# Swapping side chains on a nanobody against a DUF192 protein

The target, a bacterial DUF192 domain-containing protein: MLFIYPQEQNLSFWMKNTKIPLSIAFINSEEIITQIDSMTPYSLMSHTSKEKVKYALEMEQGWFSKNGIEVGNKVDLSPEIRSLKTE

The starting nanobody: EVQLVESGGGLVRAGGSLRLSCAASLRYYTFSDYVFGWFRQDPGKEREFVAAIDWSDGDTSYPDSVKGRFTISKDNARNAVYLQMNNLKPEDTAVYYCAVNRGGRLTANDYDYWGQGTQVTVSS

In silico complex, binder last:
């Protein structure tokens, strides 16, 4: 799932009420991944971005590794998703 | 209508303790639908997540910067949320805000209602 925020800021997430293992990528306004965290089901641990970022992308745990995606990579976020933020 | 009023801020020496209070009034709303949060802000910076409590079950979350030193709690009878801050450090100096959110996220922009803030100053 993709979360879009109006400006760069520190983002914080937890896994309360989430039953499947996820990973979260924190992504800056230049679409560069600055951090990837693994998140345990039902955990109350706060996953906070260390840098100010604009996007968070949640995927099943292991998805980033399987696709060769790591910190420092540029990602192509959908143009349709970017155009929705102006509404 | 939602109203949040913080109190309990002040000046304290490093290593000291303070307890902040947030009195809440949620006209036409059920408290159990909300996650309550504490945030703090230095002048010219964004608000930093400090603590959250889910009113429905008392589950809490903290960032590493305060874990083990700060404790969030609630009092159903008084419609209040508290932040107990122990072993305070000069870097804890900030305006502290209480906020509420109906969603399951902890980021400041996900909080719909905010108090006016209370100043905490930690001197070395």
């Amino acid at each position: 799932m993709l979360f879009i925020y109006p400006q760069e800021q520190n983002l914080s997430f937890w896994m309360k009420n989430t039953k499947i293992p996820l990973s979260i990528a924190f992504i800056n306004s230049e679409e560069i991944i600055t951090q990837i965290d693994s998140m345990t089901p039902y955990s109350l641990m706060s996953h906070t971005s260390k840098e100010k970022v604009k996007y968070a992308l949640e995927m099943e745990q292991g998805w980033f590794s399987k696709n060769g995606i790591e910190v420092g990579n540029k990602v192509d976020l959908s143009p349709e998703i970017r155009s929705l933020k102006t509404e | 209508e939602v109203q949040l009023v913080e109190s309990g801020g002040g000046l304290v020496r490093a290593g000291g303790s303070l307890r902040l209070s947030c009195a809440a009034s949620l006209r036409y709303y059920t408290f159990s639908d909300y996650v309550f949060g504490w945030f703090r802000q230095d002048p010219g910076k964004e608000r930093e997540f400090v603590a959250a409590i889910d009113w429905s079950d008392g589950d809490t979350s903290y960032p590493d910067s305060v874990k083990g030193r700060f404790t969030i709690s609630k009092d159903n009878a008084r419609n209040a949320v508290y932040l107990q801050m122990n072993n305070l450090k000069p870097e804890d100096t900030a305006v502290y805000y209480c906020a509420v959110n109906r969603g399951g996220r902890l980021t400041a922009n996900d909080y719909d209602y905010w108090g006016q803030g209370t100043q905490v100053t930690v001197s070395s």

The site centers on the target's strand from Leu11 to Phe13, the loop after it and neighboring strand residues Phe3 and Tyr5. The nanobody's CDR3 loop pairs with that strand, while its CDR2 aspartates 54, 57 and 59 form salt bridges with target Lys16.

All structures and outcomes here come from computation, not experiment. Numbering runs sequentially along each chain, without an antibody scheme, and swaps are always in the binder.

## Round 1

Would isoleucine in place of Val35 and serine in place of Thr60 strengthen the grip?

Result: Yes, the predicted grip strengthens, making this the current lead. In CDR1, Val35 only grazes target Trp14, whereas the larger isoleucine rests against it, a plausible source of the gain. Position 60, in CDR2, makes little contact either way.

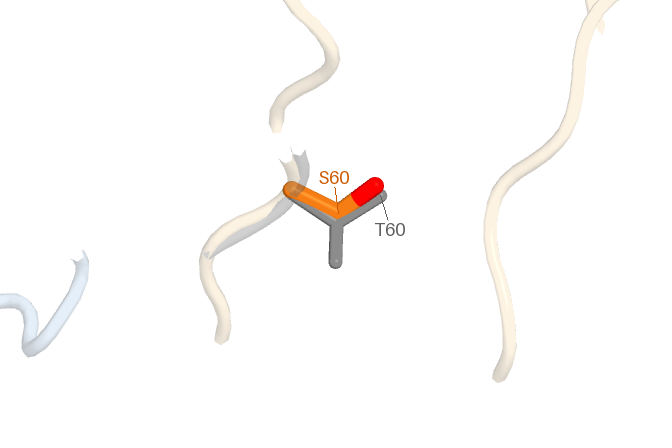
Serine in place of Thr60, with the old side chain gray, the new one orange and no target residue (blue in the close-ups) near enough to draw. Only one of the repeated predictions is pictured each time, with dashes for its possible hydrogen bonds; some don't hold up in repeat predictions, and the text doesn't count them.

## Round 2

Would skipping a CDR3 variant with arginine in place of Gly103, isoleucine for Thr107, proline for Asp110 and methionine for Tyr111 mean missing a better binder?

Result: No, predicted binding falls sharply, and the model cannot place the binder reliably. The swaps remove side chains that hydrogen-bond to the target, Thr107 to the Ser12 backbone and Asp110 to Tyr5, which may contribute.

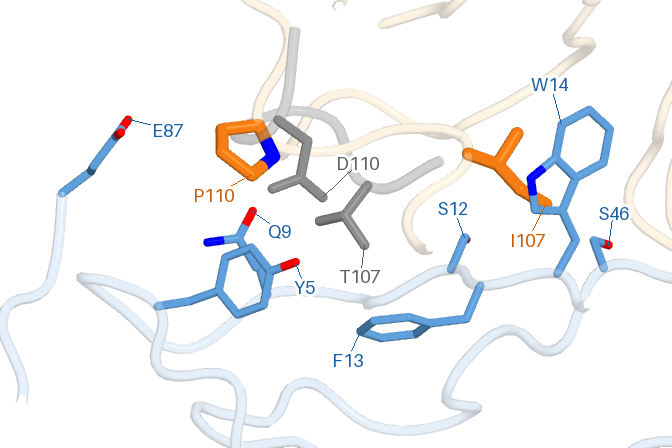
Ile107 and Pro110 laid onto the earlier pose, near target Tyr5 and Ser12.

## Round 3

Do threonines in place of Ser61 and Arg105 tighten or loosen the modelled complex?

Result: They tighten it, and both carry forward. Thr61 keeps serine's hydrogen bonds to the backbone of target Leu44 and Ser46, and Thr105, like arginine, lies against target Phe3 and Phe13. Such similar contacts leave the gain unexplained.

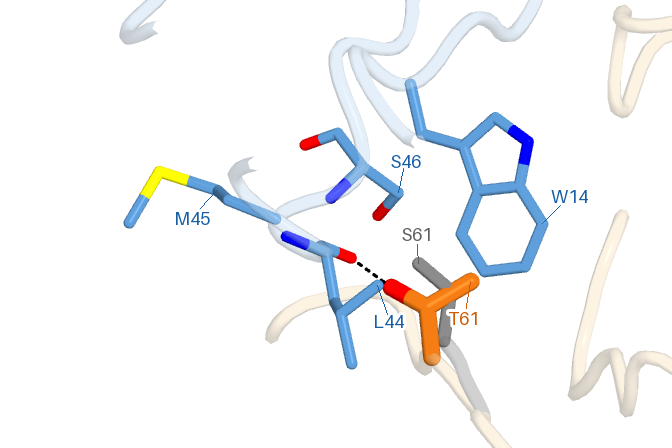
Threonine in place of Ser61, beside target Trp14, Leu44 and Ser46.

## Round 4

What happens with lysine in place of Leu106, serine for Thr107, leucine for Ala108 and methionine for Tyr111?

Result: Predicted binding improves, and all four join the lead. CDR3 shifts its register along the target. Leu108 takes over Leu106's backbone pairing with target Ser12 and its packing on Trp14. Ser107 replaces Thr105 against target Phe3 and Phe13, and hydrogen-bonds to Tyr5.

Lys106 now pairs with the target's Trp14 backbone, stretches past Thr18 and Leu22, and forms a salt bridge with Glu58. A long chain with a positive tip suits that route, though no swap is tested alone. Met111 makes no lasting contact.

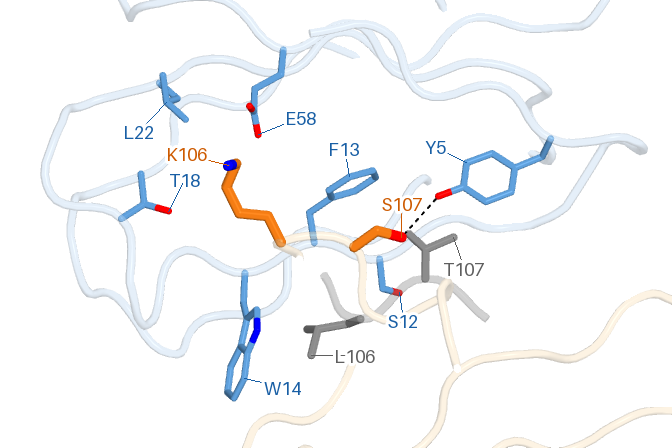
Lys106 and Ser107 near target Tyr5, Trp14 and Glu58, with the old binder laid onto the new pose.

## Round 5

Is serine in place of both Thr61 and Lys106, with asparagine for Ser107 and isoleucine for Asp110, an upgrade or a downgrade?

Result: A predicted downgrade. Ser106 offers target Glu58 only a hydrogen bond where lysine made a salt bridge, and Ile110 cannot hydrogen-bond to target Tyr5. Both losses could matter, since positions 61 and 107 keep most of their contacts.

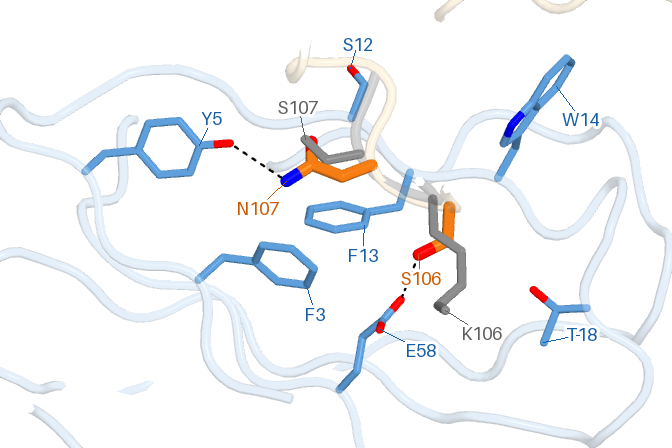
Ser106 and Asn107 near target Tyr5, Phe13 and Glu58.

## Round 6

Do tryptophan in place of Asp54 and arginine in place of Ser60 give better affinity than the current lead?

Result: No, predicted affinity is far poorer. Trp54 touches target Trp14 and Lys16 but gives up the salt bridge to that lysine. Arg60 hardly reaches the target and adds positive charge to an acidic loop, which may compound the loss.

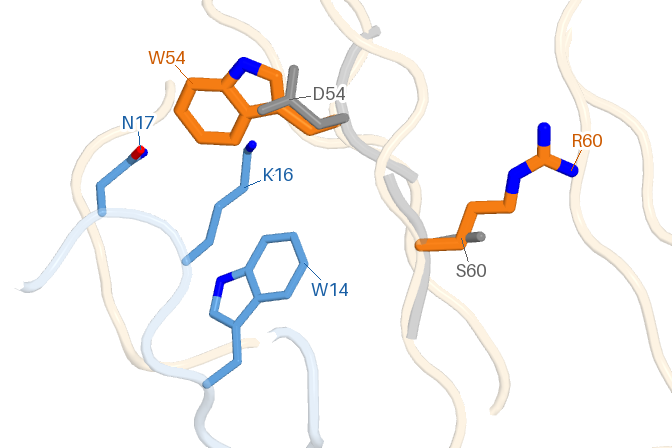
Trp54 and Arg60 with target Trp14, Lys16 and Asn17.

## Round 7

Would lysine in place of Ser60 and tyrosine in place of Lys106 strengthen the grip?

Result: No, the predicted grip is much weaker, with no dependable pose. Tyrosine cannot reproduce the charge pairing with target Glu58, although Lys60 may share the blame.

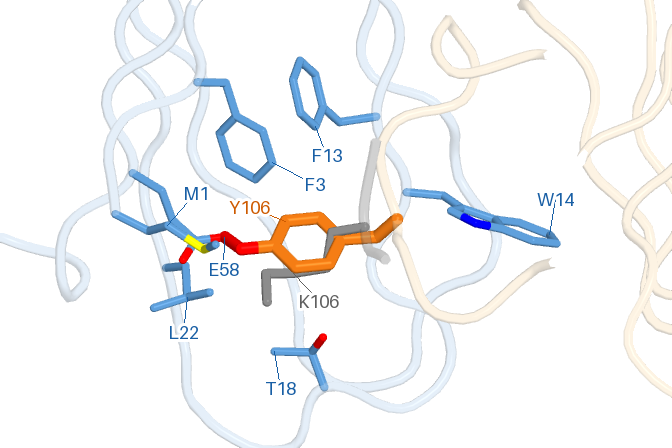
Tyrosine in place of Lys106, near target Trp14, Thr18 and Glu58.

## Round 8

Would passing over arginine in place of Leu108 and leucine in place of Asn109 mean missing a better binder?

Result: No, modelled binding declines. The pose shifts, and Leu109 takes the spot against target Ser12 and Trp14, leaving Arg108 on Phe13. That spot seems to prefer leucine, but Lys106 loses its backbone pairing with target Trp14 in the move.

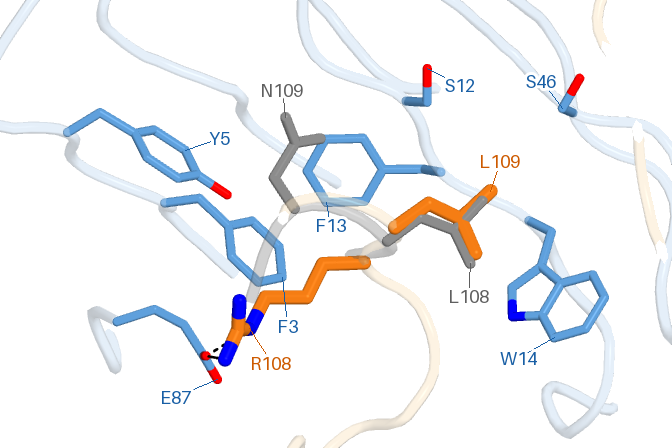
Arg108 and Leu109 near target Ser12, Phe13 and Trp14.

## Round 9

Do serine in place of Ile35 and phenylalanine in place of Leu108 tighten or loosen the modelled complex?

Result: They loosen it. Small, polar Ser35 loses touch with target Trp14. Phe108 keeps the backbone pairing with target Ser12 but no longer leans on Phe13, so poorer nonpolar packing is a likely cause.

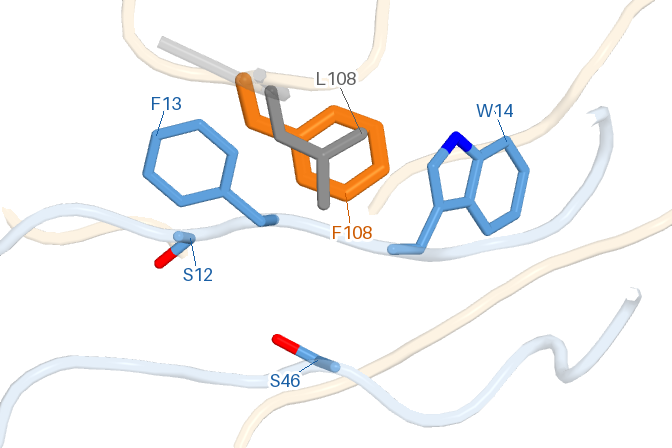
Phenylalanine in place of Leu108, beside target Ser12, Phe13 and Trp14.

## Round 10

What happens with glutamate in place of Asp54, asparagine for Asp59, isoleucine for Lys106 and lysine for Leu108?

Result: Predicted binding deteriorates badly, and no trustworthy pose emerges. Asn59 and Ile106 remove charges that paired with target Lys16 and Glu58, while Lys108 puts one where leucine packed. Any of these could be responsible.

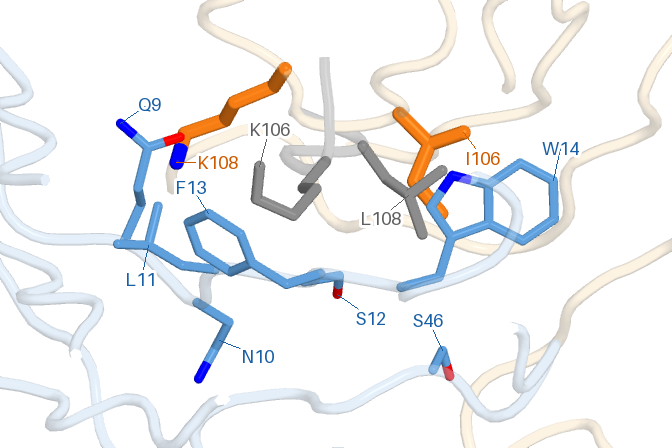
Ile106 and Lys108 laid onto the earlier pose, near target Ser12, Phe13 and Trp14.

## Round 11

Is serine in place of Thr61, with glutamine for Asn101 and arginine for Thr105, an upgrade or a downgrade?

Result: A predicted upgrade, and the new lead. Positions 61 and 105 regain their starting residues, now in the shifted CDR3 register. Arg105 hydrogen-bonds through its backbone to target Trp14, which Thr105 only brushed. Ser61 keeps its hydrogen bonds, and Gln101 has no steady contact. Other variants make that backbone bond with threonine, so it hardly explains the gain.

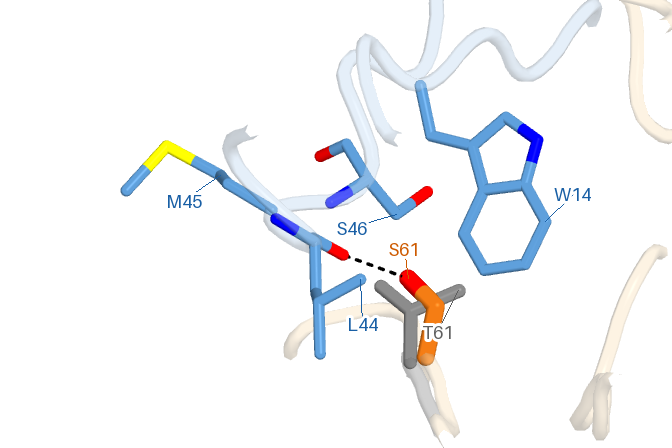
Serine in place of Thr61, beside target Trp14, Leu44 and Ser46.

## Round 12

Do threonine in place of Ser60, leucine for Lys106 and histidine for Leu108 give better affinity than the current lead?

Result: No, computed affinity is far poorer. Leu106 settles on target Phe3 and Phe13, with no salt bridge to Glu58. His108 adds a hydrogen bond to target Ser12, apparently too little to compensate. Thr60 stays at the margin.

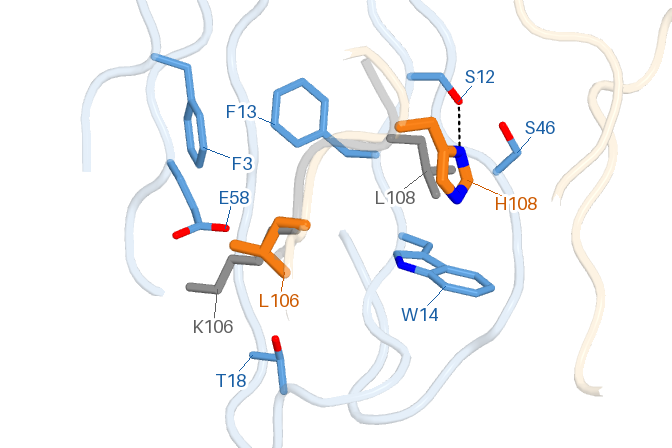
Leu106 and His108 near target Ser12, Phe13 and Glu58.

## Round 13

Would valine in place of Ile35, isoleucines for Gly104 and Arg105, and asparagine for Ser107 strengthen the grip?

Result: No, the predicted grip weakens greatly. Ile104 gains packing on target Asn17, Asn107 loses it on target Phe3, and the other two keep their Trp14 contacts. These modest changes don't explain the drop; adjacent branched residues may strain the loop.

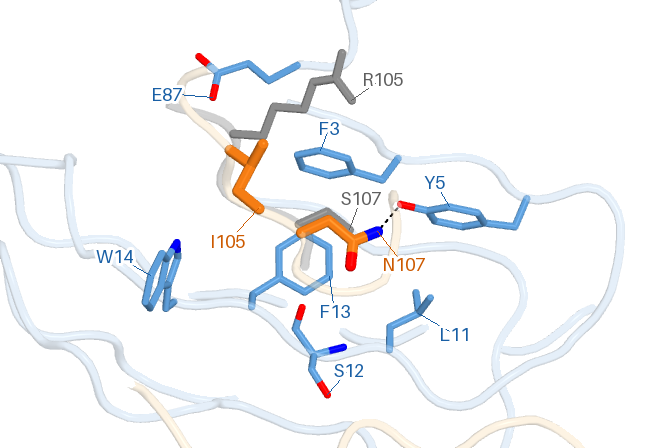
Ile105 and Asn107 near target Tyr5, Phe13 and Trp14.

## Round 14

Would leaving out a variant with glutamine in place of Asp59, serine for Lys106 and valine for Leu108 mean missing a better binder?

Result: No, predicted binding drops steeply, and the pose is uncertain. Charges that paired with target Lys16 and Glu58 both disappear, and the shorter valine may cover target Trp14 less well.

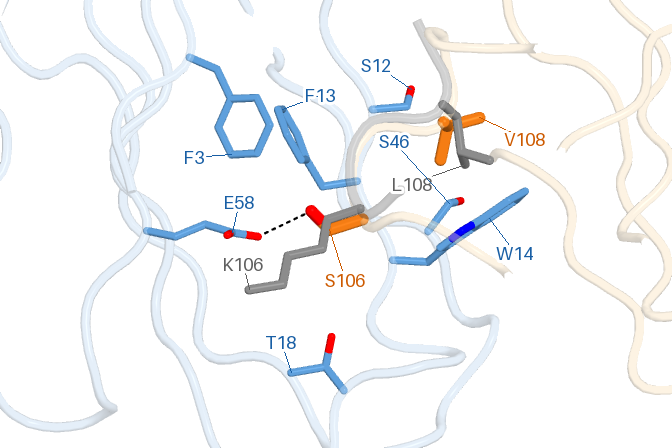
Ser106 and Val108 near target Ser12, Trp14 and Glu58.

## Round 15

Do tyrosine in place of Asp59 and alanine in place of Arg105 tighten or loosen the modelled complex?

Result: They loosen it considerably. Tyr59 adds contact with target Trp14 and a hydrogen bond to the Ser43 backbone, but forfeits the Lys16 salt bridge. Ala105 keeps its backbone bond, so the lost aspartate is the more visible suspect.

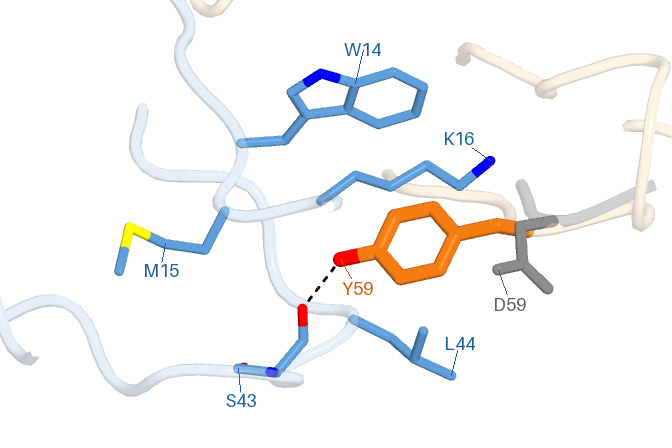
Tyrosine in place of Asp59, near target Lys16, Ser43 and Leu44.

## Round 16

What happens with threonine in place of Asp59 and proline in place of Leu108?

Result: Predicted binding deteriorates severely, with no reliable pose. Threonine has no charge for target Lys16, and proline lacks the backbone NH used in strand pairing, which probably disrupts the link to target Ser12.

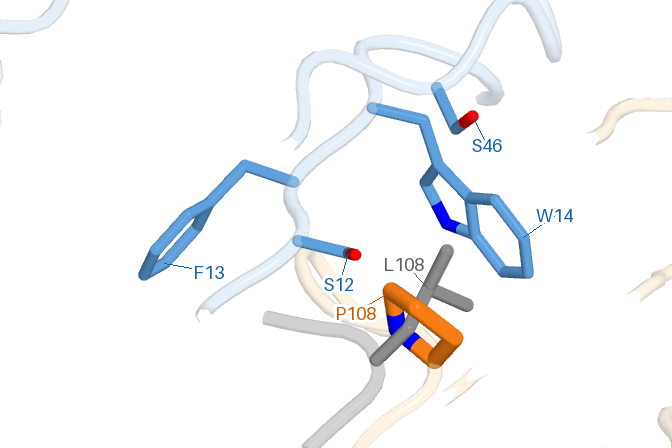
Proline in place of Leu108, beside target Ser12, Phe13 and Trp14.

## What this target wants

The best design comes from round 11, with a confidently modelled interface and far better predicted binding than the start.

Its sequence: EVQLVESGGGLVRAGGSLRLSCAASLRYYTFSDYIFGWFRQDPGKEREFVAAIDWSDGDSSYPDSVKGRFTISKDNARNAVYLQMNNLKPEDTAVYYCAVQRGGRKSLNDMDYWGQGTQVTVSS

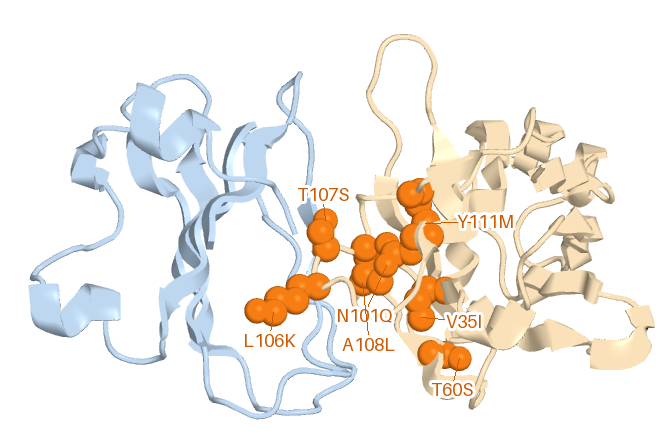
The final complex, with the target pale blue, the binder pale orange and side chains that differ from the start as orange spheres.

The predictions favor a CDR3 whose backbone pairs with target Ser12 and Trp14, with binder Leu108 and Ile35 packed on that tryptophan. They favor complementary charges too: binder Lys106 for target Glu58, and binder aspartates 54, 57 and 59 around target Lys16.

Small polar side chains complete the interface. Binder Ser107 and Asp110 hydrogen-bond to target Tyr5, Asn109 to the target backbone at Asn10 and Ser12, and serine or threonine at 61 to the backbone at Leu44 and Ser46.

The models argue against trading salt bridges for bulk, putting proline in the paired stretch, or replacing Leu108. Every variant that replaces binder Asp54, Asp59, Lys106 or Leu108 is predicted to bind worse, but swaps always come in groups, so each residue's share remains an inference.